A loop tryptophan is the most distinctive residue at this site on the target, a putative adenine-specific methylase. The same surface offers an isoleucine, a pair of tyrosines, several acidic side chains and a small patch of asparagine, serine and alanine.

Target sequence: MSVHFSSKTDNWYTPQYIIDDVCEAYGLGWFELDACASKENAKADIFYTKEDNGLTKNWSAYDSVWCNPPYGREIGKWIKKAYEESLKGAWVCMLIPSRTDTKWWHDYVMKGDITFIKGRIKFGGSKNSAPFPSALVVFDKNKMENN

Starting minibinder, 87 residues: MKKLYNGNMDPFSVKFLKNFFEKFQEIKEKFENKDDKAQKILEELVKEYKKFKKEMLEIFKNGTEEEKEEAKKKAIELMEKAIKLAQ

Predicted starting complex, target first:
């Protein structure tokens, strides 16, 4: 096995100001679930760890879901999952690289409400700003299907 | 002192909430393919659930142990009602 992205993503802690900004922009008090977290970086009281594996869980039991997924080869599966859970009623906000040239961007992200983040995020647990631009995408069934 | 968002809710409350939210979702899904009468019952149940859910989350984050215990009792009553209506 030559894949190392899962261990690398354990160090990309979302800065709290991003959570606060999203909550303010969308009128949330807090996120009910963090679908892809560690105990140290969870952005909700209820969260799934790497060991839990949020891809296997029902996010639609929760009204608001935060997801900062692993940024490796599996990122498309997480984005597809978030989209599918939103069709079942979950409100999902993801923090992802702005890889507009990918299949998952066009198949799923384009269906959501996209906010491009100005500048490069300095993720918690990292010495430097990320080497990639970032975007937020909100998957909200009421906005996607009714529009 | 830096306060982690997840640090305010004890592990037993987290476990209770996960079970409650996920079981209610399972019951809701059983209603979604039934007749119009079932859909009206589901709509009222979902309204009651959503209102209580917001109250329960606030209590489990910031409430006293007495308030948490009362919220657990109310949650169990709601779940029993939902199960009975799904039969």
């Amino acid at each position: 096995m030559s894949v190392h992205f899962s261990s690398k993503t354990d160090n990309w802690y979302t800065p709290q100001y991003i959570i606060d900004d999203v909550c303010e922009a969308y009128g949330l008090g807090w996120f009910e679930l963090d679908a892809c977290a560690s105990k140290e970086n969870a952005k909700a009281d209820i969260f799934y760890t790497k060991e839990d594996n949020g891809l296997t869980k029902n996010w639609s039991a929760y009204d608001s879901v935060w997801c900062n997924p692993p940024y490796g080869r599996e990122i498309g599966k997480w984005i597809k999952k978030a989209y599918e859970e939103s069709l079942k009623g979950a409100w999902v906000c993801m923090l992802i690289p702005s890889r507009t040239d990918t299949k998952w961007w066009h198949d799923y992200v384009m269906k959501g409400d996209i906010t491009f983040i100005k500048g490069r995020i300095k993720f918690g647990g990292s010495k430097n700003s990320a080497p990639f631009p970032s975007a937020l995408v909100v998957f909200d069934k009421n906005k996607m299907e009714n529009n | 002192m830096k306060k982690l968002y997840n640090g305010n809710m004890d592990p037993f409350s987290v476990k209770f909430l996960k079970n409650f939210f996920e079981k209610f979702q399972e019951i809701k899904e059983k209603f979604e393919n039934k007749d119009d009468k079932a859909q009206k019952i589901l709509e009222e149940l979902v309204k009651e659930y959503k209102k209580f859910k917001k109250e329960m989350l606030e209590i489990f984050k910031n409430g006293t142990e007495e308030e948490k215990e009362e919220a657990k009792k109310k949650a169990i009553e709601l779940m029993e009602k939902a199960i009975k209506l799904a039969q």

The structures and effects described here come from a structural model and are plausible predictions that no experiment has checked. Every mutation was in the binder, and each candidate was built on and compared with the baseline, the best design up to that point.

The first candidate carried L17Q, K18R, F21L and Q25R, all in helix 1. Leu17 had grazed the target's Ile46, Lys18 and Phe21 had packed against it, Phe21 also met target Tyr62, and Gln25 hydrogen-bonded to target Ser60. Predicted affinity fell sharply, and the binder could not be placed reliably. Disturbing so much of one helical face may have been too costly, though no single mutation could be blamed.

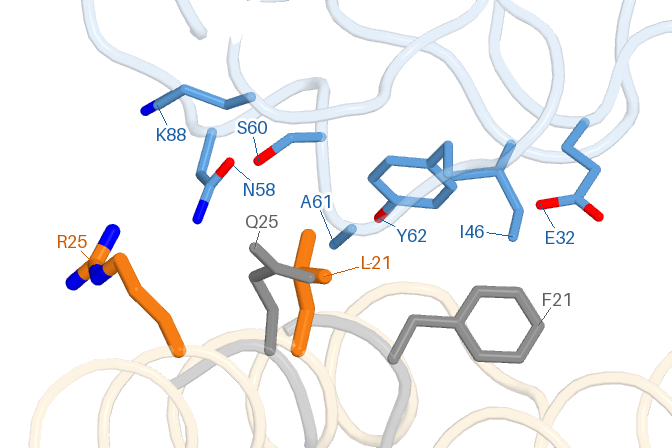
F21L and Q25R overlaid on the baseline pose near target Ile46, Ser60 and Tyr62, with old side chains gray, new ones orange and target residues blue. In every panel, a dashed line is a polar contact in that particular model; the text goes by what most predictions agree on, which may be fewer bonds.

M9Y, E22V and K53H came next. Met9, in the binder's opening loop, had rested on target Asp45, Glu22 in helix 1 had hydrogen-bonded to target Tyr48 and Tyr62, and Lys53 in helix 2 had formed salt bridges with target Glu32 and Asp63. Predicted binding was far weaker, with no dependable pose. Valine's side chain cannot hydrogen-bond and histidine is mostly neutral, so both polar anchors were probably compromised.

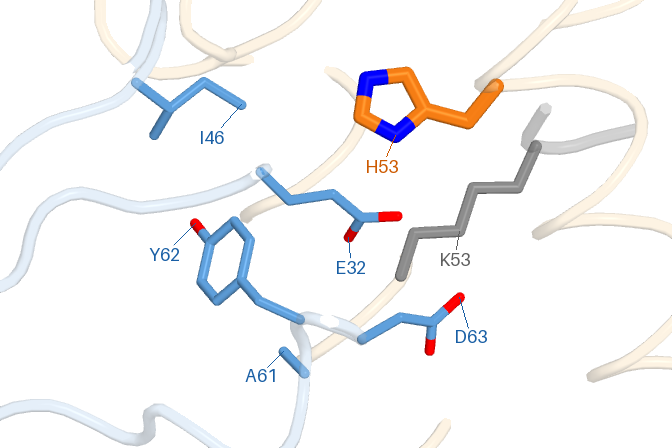
K53H overlaid on the baseline pose beside target Glu32 and Asp63.

Another candidate combined Y5E, L17F, E22D and E29F. Loop residue Tyr5 had lain against target Trp30, Lys43 and Ala44. In helix 1, Leu17 skimmed target Ile46, Glu22 held the tyrosine pair, and Glu29 brushed target Asn58 and Ser60. The result was a steep fall in predicted affinity. The placement was uncertain, but aspartate may have been too short to reach the tyrosines, and Glu5 added negative charge near an acidic surface.

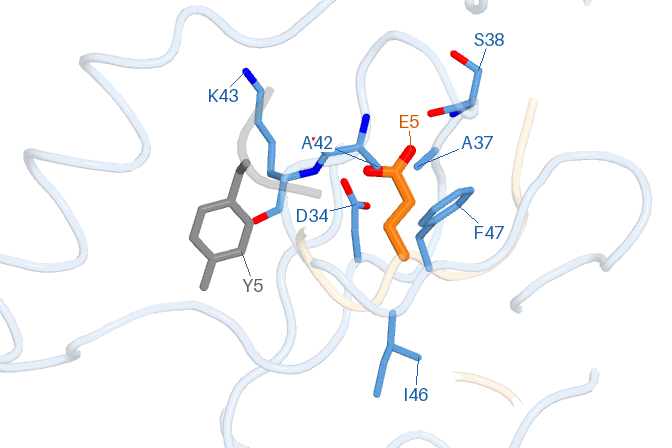
Y5E superimposed on the baseline pose, with target Ala42, Lys43 and Phe47.

K18P, Q25E and E58P replaced the lysine on target Ile46, the glutamine on target Ser60 and Ala61, and a helix 2 glutamate at the edge of target Trp30. Predicted binding became much weaker, and no clear pose emerged. Proline lacks the amide hydrogen a helix needs, so placing one in each contacting helix probably distorted both.

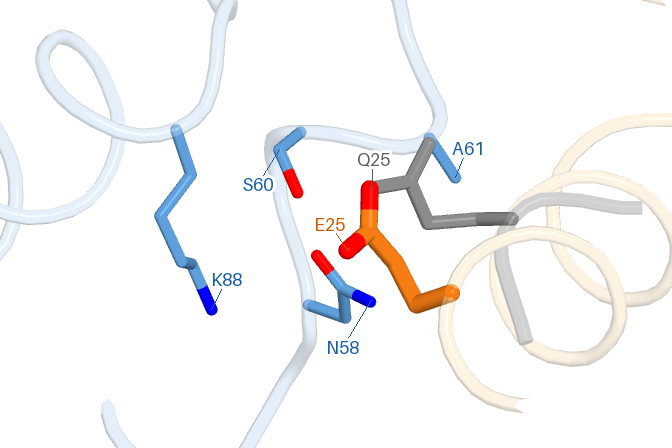
Q25E laid over the baseline pose near target Asn58, Ser60 and Ala61.

The next set was Y5F, N6F, E22L and K61P. Tyr5 had leaned on target Trp30, Asn6 had just reached target Ala42 and Asp45, and Glu22 had bonded to the tyrosines. Lys61 in helix 2 had touched target Trp30 and paired with its neighbour in the site, Asp45. Predicted affinity dropped a long way, leaving the complex ill defined. Lost polar contacts and a helical proline were both plausible causes.

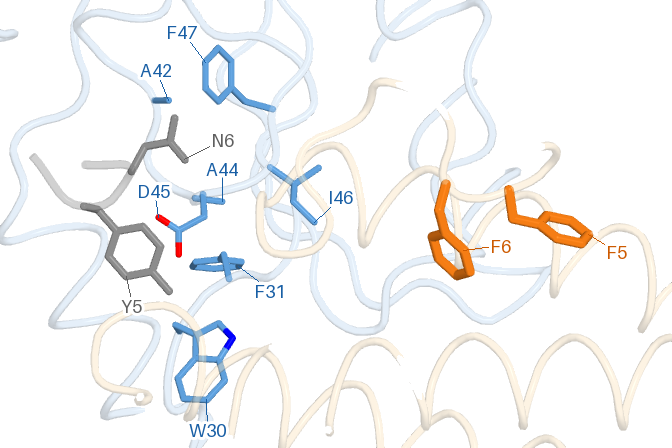
Y5F and N6F overlaid on the baseline pose, with target Trp30, Ala42 and Asp45.

M1Q changed only the binder's first residue, which had no persistent contact with the target. Predicted affinity rose, and this became the baseline. Gln1 found no partner either, and binder Tyr5 lost its packing on target Trp30, so the contacts did not explain the gain.

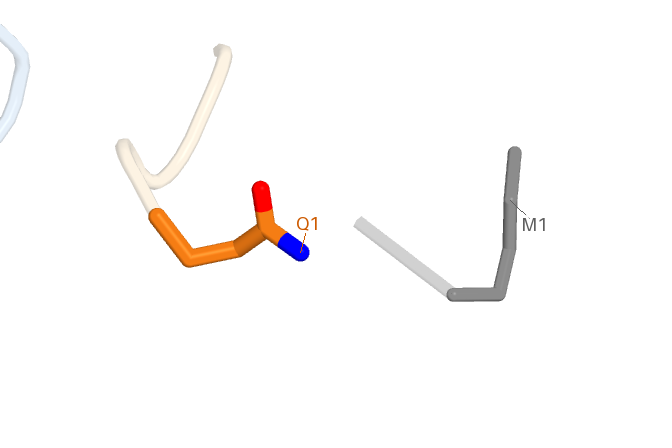
M1Q, with the old binder laid onto the new pose and no target residue near enough to draw.

L17Y, Q25N and E58I followed. Leu17 and Glu58 had made glancing contact with target Ile46 and Trp30, respectively, while Gln25 bonded to target Ser60. Predicted binding was much weaker, without a trustworthy pose. Tyrosine may have been too bulky at position 17, or asparagine too short at 25.

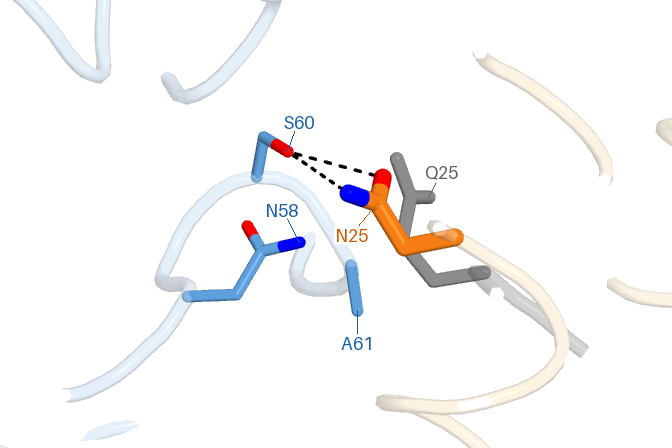
Q25N beside target Asn58, Ser60 and Ala61.

Q25H was then joined by Y49K and L57Y in helix 2. Gln25 had sat on target Ser60 and Ala61, Tyr49 had grazed that alanine, and Leu57 had packed against target Trp30 and Glu32. Predicted binding was stronger, and all three mutations were kept. His25 preserved the packing and hydrogen-bonded to target Asn58, Lys49 stayed peripheral, and Tyr57 lay against target Trp30. The binder's Tyr5 and Lys54 also settled onto that tryptophan, and its Phe21 reached target Glu32. An aromatic partner for the indole and a polar ring by the asparagine both made chemical sense, but their contributions could not be separated.

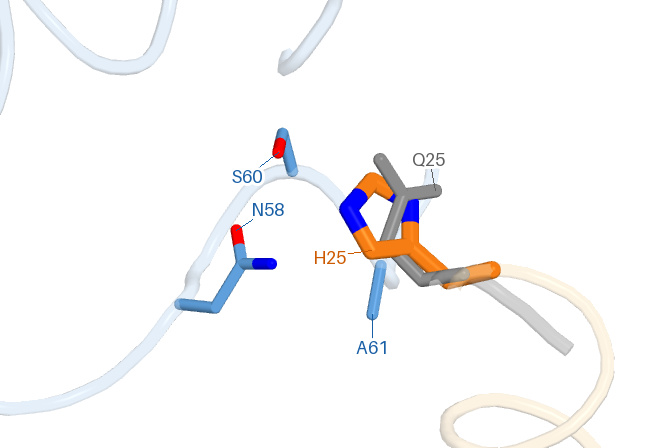
Q25H with target Asn58, Ser60 and Ala61.

K53E, on its own, replaced the lysine that bridged target Glu32 and Asp63. Predicted affinity fell. Glu53 sat close to both carboxylates and the pose shifted, most likely because attraction had turned into repulsion.

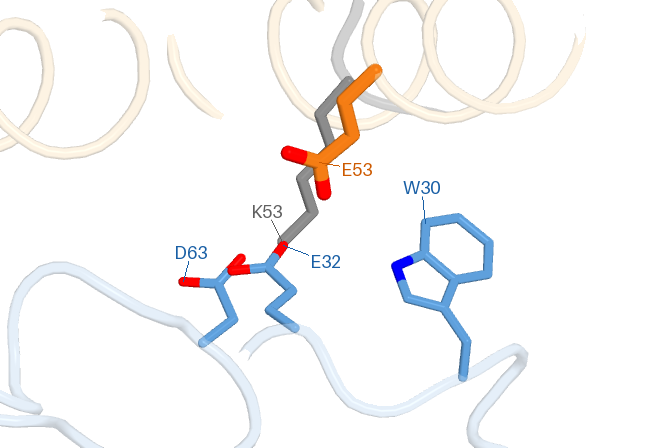
K53E with target Trp30, Glu32 and Asp63.

G7E put a side chain on a loop glycine that had lightly touched target Asp45. This candidate had far weaker predicted binding and no reliable placement. The aspartate may have repelled the new acid, or the loop may have needed backbone angles that glycine adopts most easily.

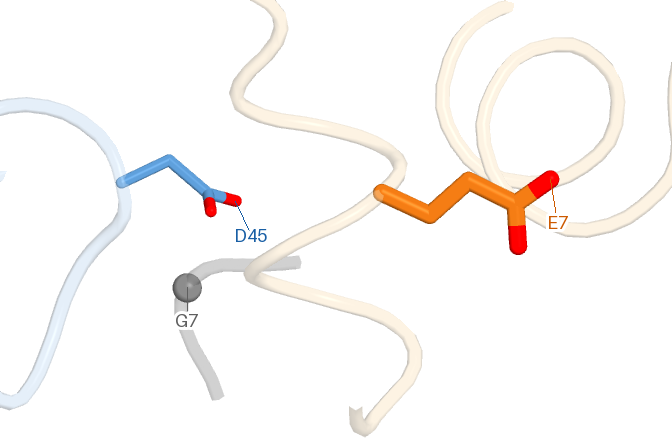
G7E superimposed on the baseline pose next to target Asp45.

In the same loop, K3L replaced a lysine that only just reached target Asp20. Predicted affinity fell steeply. Leu3 made no lasting contact, binder Tyr5 came off target Trp30, and binder Glu22 lost its hydrogen bond to target Tyr62. The lysine's charge perhaps helped position the loop, although its faint contact hardly accounted for so large an effect.

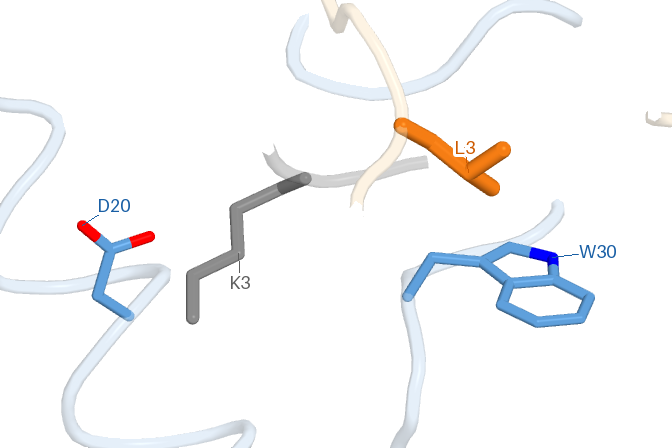
K3L with target Asp20 and Trp30.

Y5M, E29R and K61S were tried together. In this baseline Tyr5 hydrogen-bonded to target Asp20 and lay on target Trp30, Glu29 had no regular partner, and Lys61 formed a salt bridge with target Asp45. Predicted binding was weaker. Met5 still covered the tryptophan, but neither Arg29 nor Ser61 engaged the target, which pointed to the missing hydrogen bond and salt bridge as likely costs.

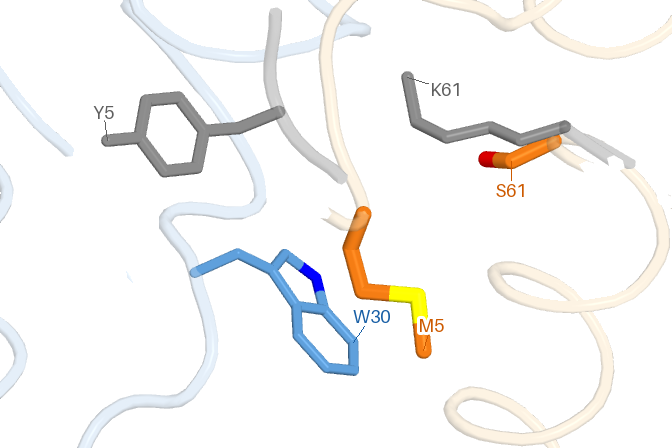
Y5M and K61S near target Trp30, with the old binder laid onto the new pose.

K18G, F21L and E22F altered the middle of helix 1. Lys18 had rested on target Ile46, Phe21 on target Glu32, Ile46 and Tyr62, and Glu22 had bonded to both tyrosines. A large fall in predicted affinity followed. In the shifted pose, Gly18 scarcely reached the isoleucine, Leu21 kept only target Tyr62, and Phe22 merely brushed target Asn58 and Ala61. New packing by binder Leu17 and Tyr57 did not compensate. The lost hydrogen bonds and a helix-loosening glycine were the likeliest causes.

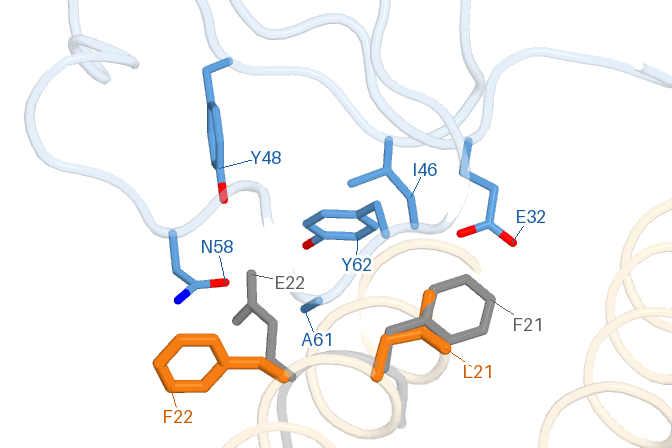
F21L and E22F among target Ile46, Tyr48 and Tyr62.

Y5D, M9N and Y57I exchanged both binder tyrosines on target Trp30, along with the methionine on target Asp45. Predicted binding was far weaker, and the model settled on no convincing pose. Smaller side chains probably left the indole poorly covered, and Asp5 may have been repelled by target Asp20.

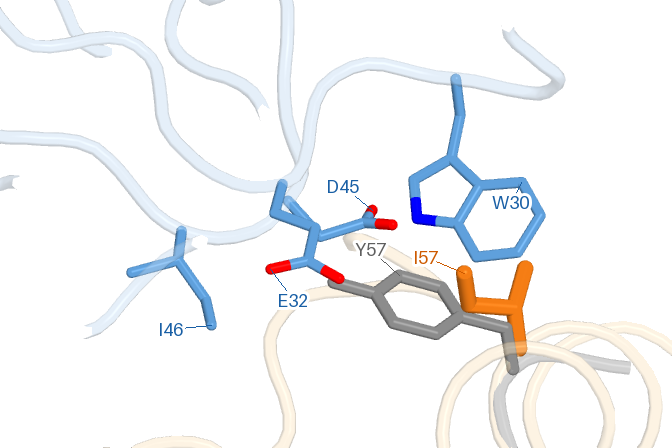
Y57I overlaid on the baseline pose near target Trp30 and Glu32.

Then came L4K, V14A, F21L and D35G. Loop residue Leu4 had packed on target Trp30, Val14 in helix 1 on target Asp45, and Phe21 across target Glu32, Ile46 and Tyr62, while Asp35 lay in a loop without steady contact. Predicted affinity rose, making this the baseline. Lys4 and Gly35 had no stable partners, Ala14 touched only lightly, and binder Lys54 left the tryptophan. Leu21 retained target Tyr62, and binder Leu17 now packed against target Ile46. Smaller side chains may have let helix 1 seat better. Since F21L was compatible with a gain here, its companions looked more responsible for the earlier losses.

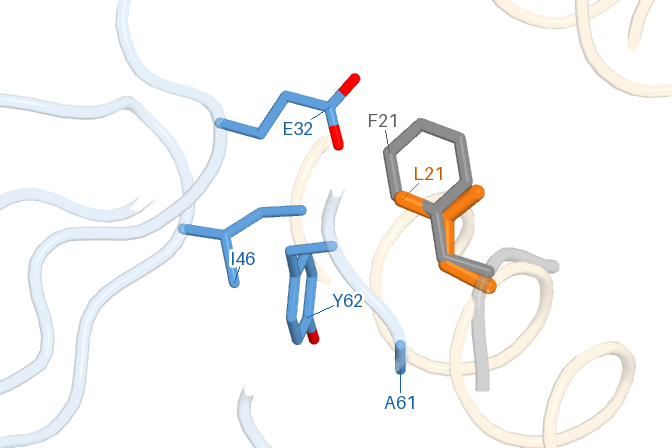
F21L with target Glu32, Ile46 and Tyr62.

N8P, K18Q and A71L changed a loop asparagine that grazed target Asp45, the lysine on target Ile46, and a helix 3 alanine with no sustained target contact. Predicted binding grew stronger, and the set was carried forward. Pro8 and Gln18 kept the old contacts and Leu71 added none, so the interface offered no clear explanation. Proline may have stiffened the loop, or leucine improved the binder's own packing.

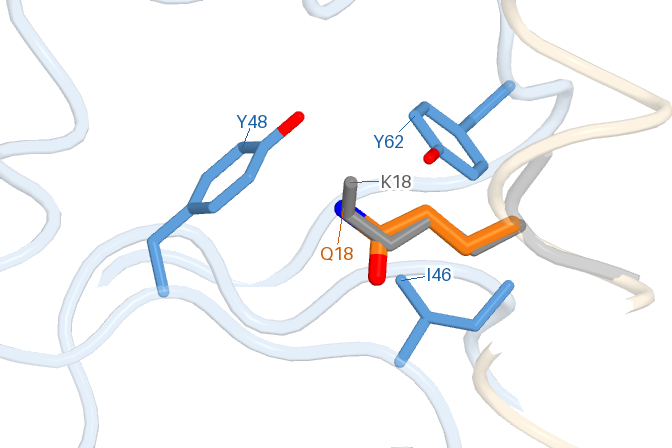
K18Q near target Ile46, Tyr48 and Tyr62.

L17Y, Q18L, H25S and K53Y made up another candidate. Leu17 and Gln18 had shared target Ile46, His25 had hydrogen-bonded to target Asn58 and Ser60, and Lys53 had bridged target Glu32 and Asp63. Predicted affinity fell heavily, and the pose could not be trusted. Tyrosine could not replace the lysine's charge, serine probably lacked histidine's reach, and position 17 may again have been overfilled.

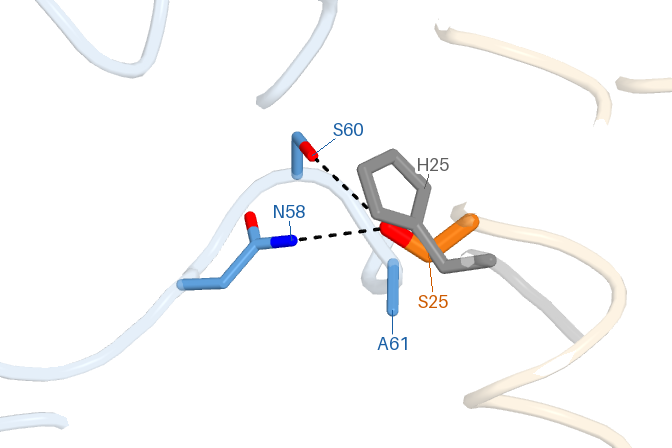
H25S beside target Asn58, Ser60 and Ala61.

The best design was therefore the one completed by N8P, K18Q and A71L, which also retained M1Q, L4K, V14A, F21L, Q25H, D35G, Y49K and L57Y. Its predicted binding was far stronger than that of the starting design, and its interface was modelled with confidence.

Final sequence: QKKKYNGPMDPFSAKFLQNFLEKFHEIKEKFENKGDKAQKILEELVKEKKKFKKEMYEIFKNGTEEEKEELKKKAIELMEKAIKLAQ

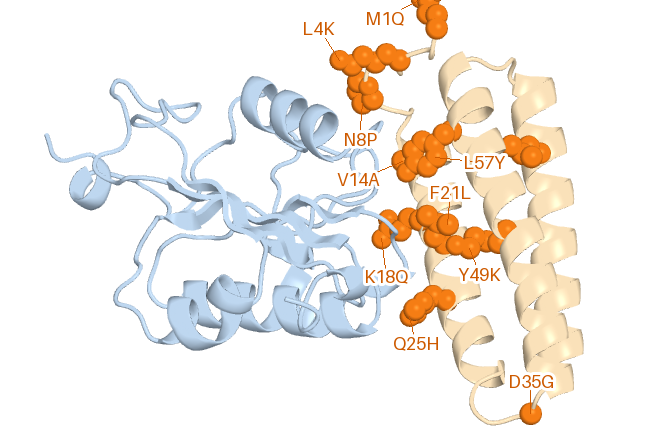
The final complex, with the target pale blue, the binder pale orange and side chains that differ from the start as orange spheres.

The predictions favored a binder that met this target's acids with positive charge: Lys53 between target Glu32 and Asp63, and Lys61 at target Asp45, which binder Met9 also held through packing and a backbone hydrogen bond. They favored hydrogen-bonding side chains with enough reach, namely Glu22 for target Tyr48 and Tyr62, and His25 for target Asn58 and Ser60. Packing came from the medium-sized Leu17 and Gln18 on target Ile46, Leu21 on target Tyr62, and the aromatic Tyr57 on target Trp30.

Single mutations argued against an acid at binder position 7 or 53, and against leucine in place of Lys3. Less directly, grouped mutations argued against prolines in the contacting helices, aromatic rings at position 17, short side chains at 25, and giving up the glutamate at 22.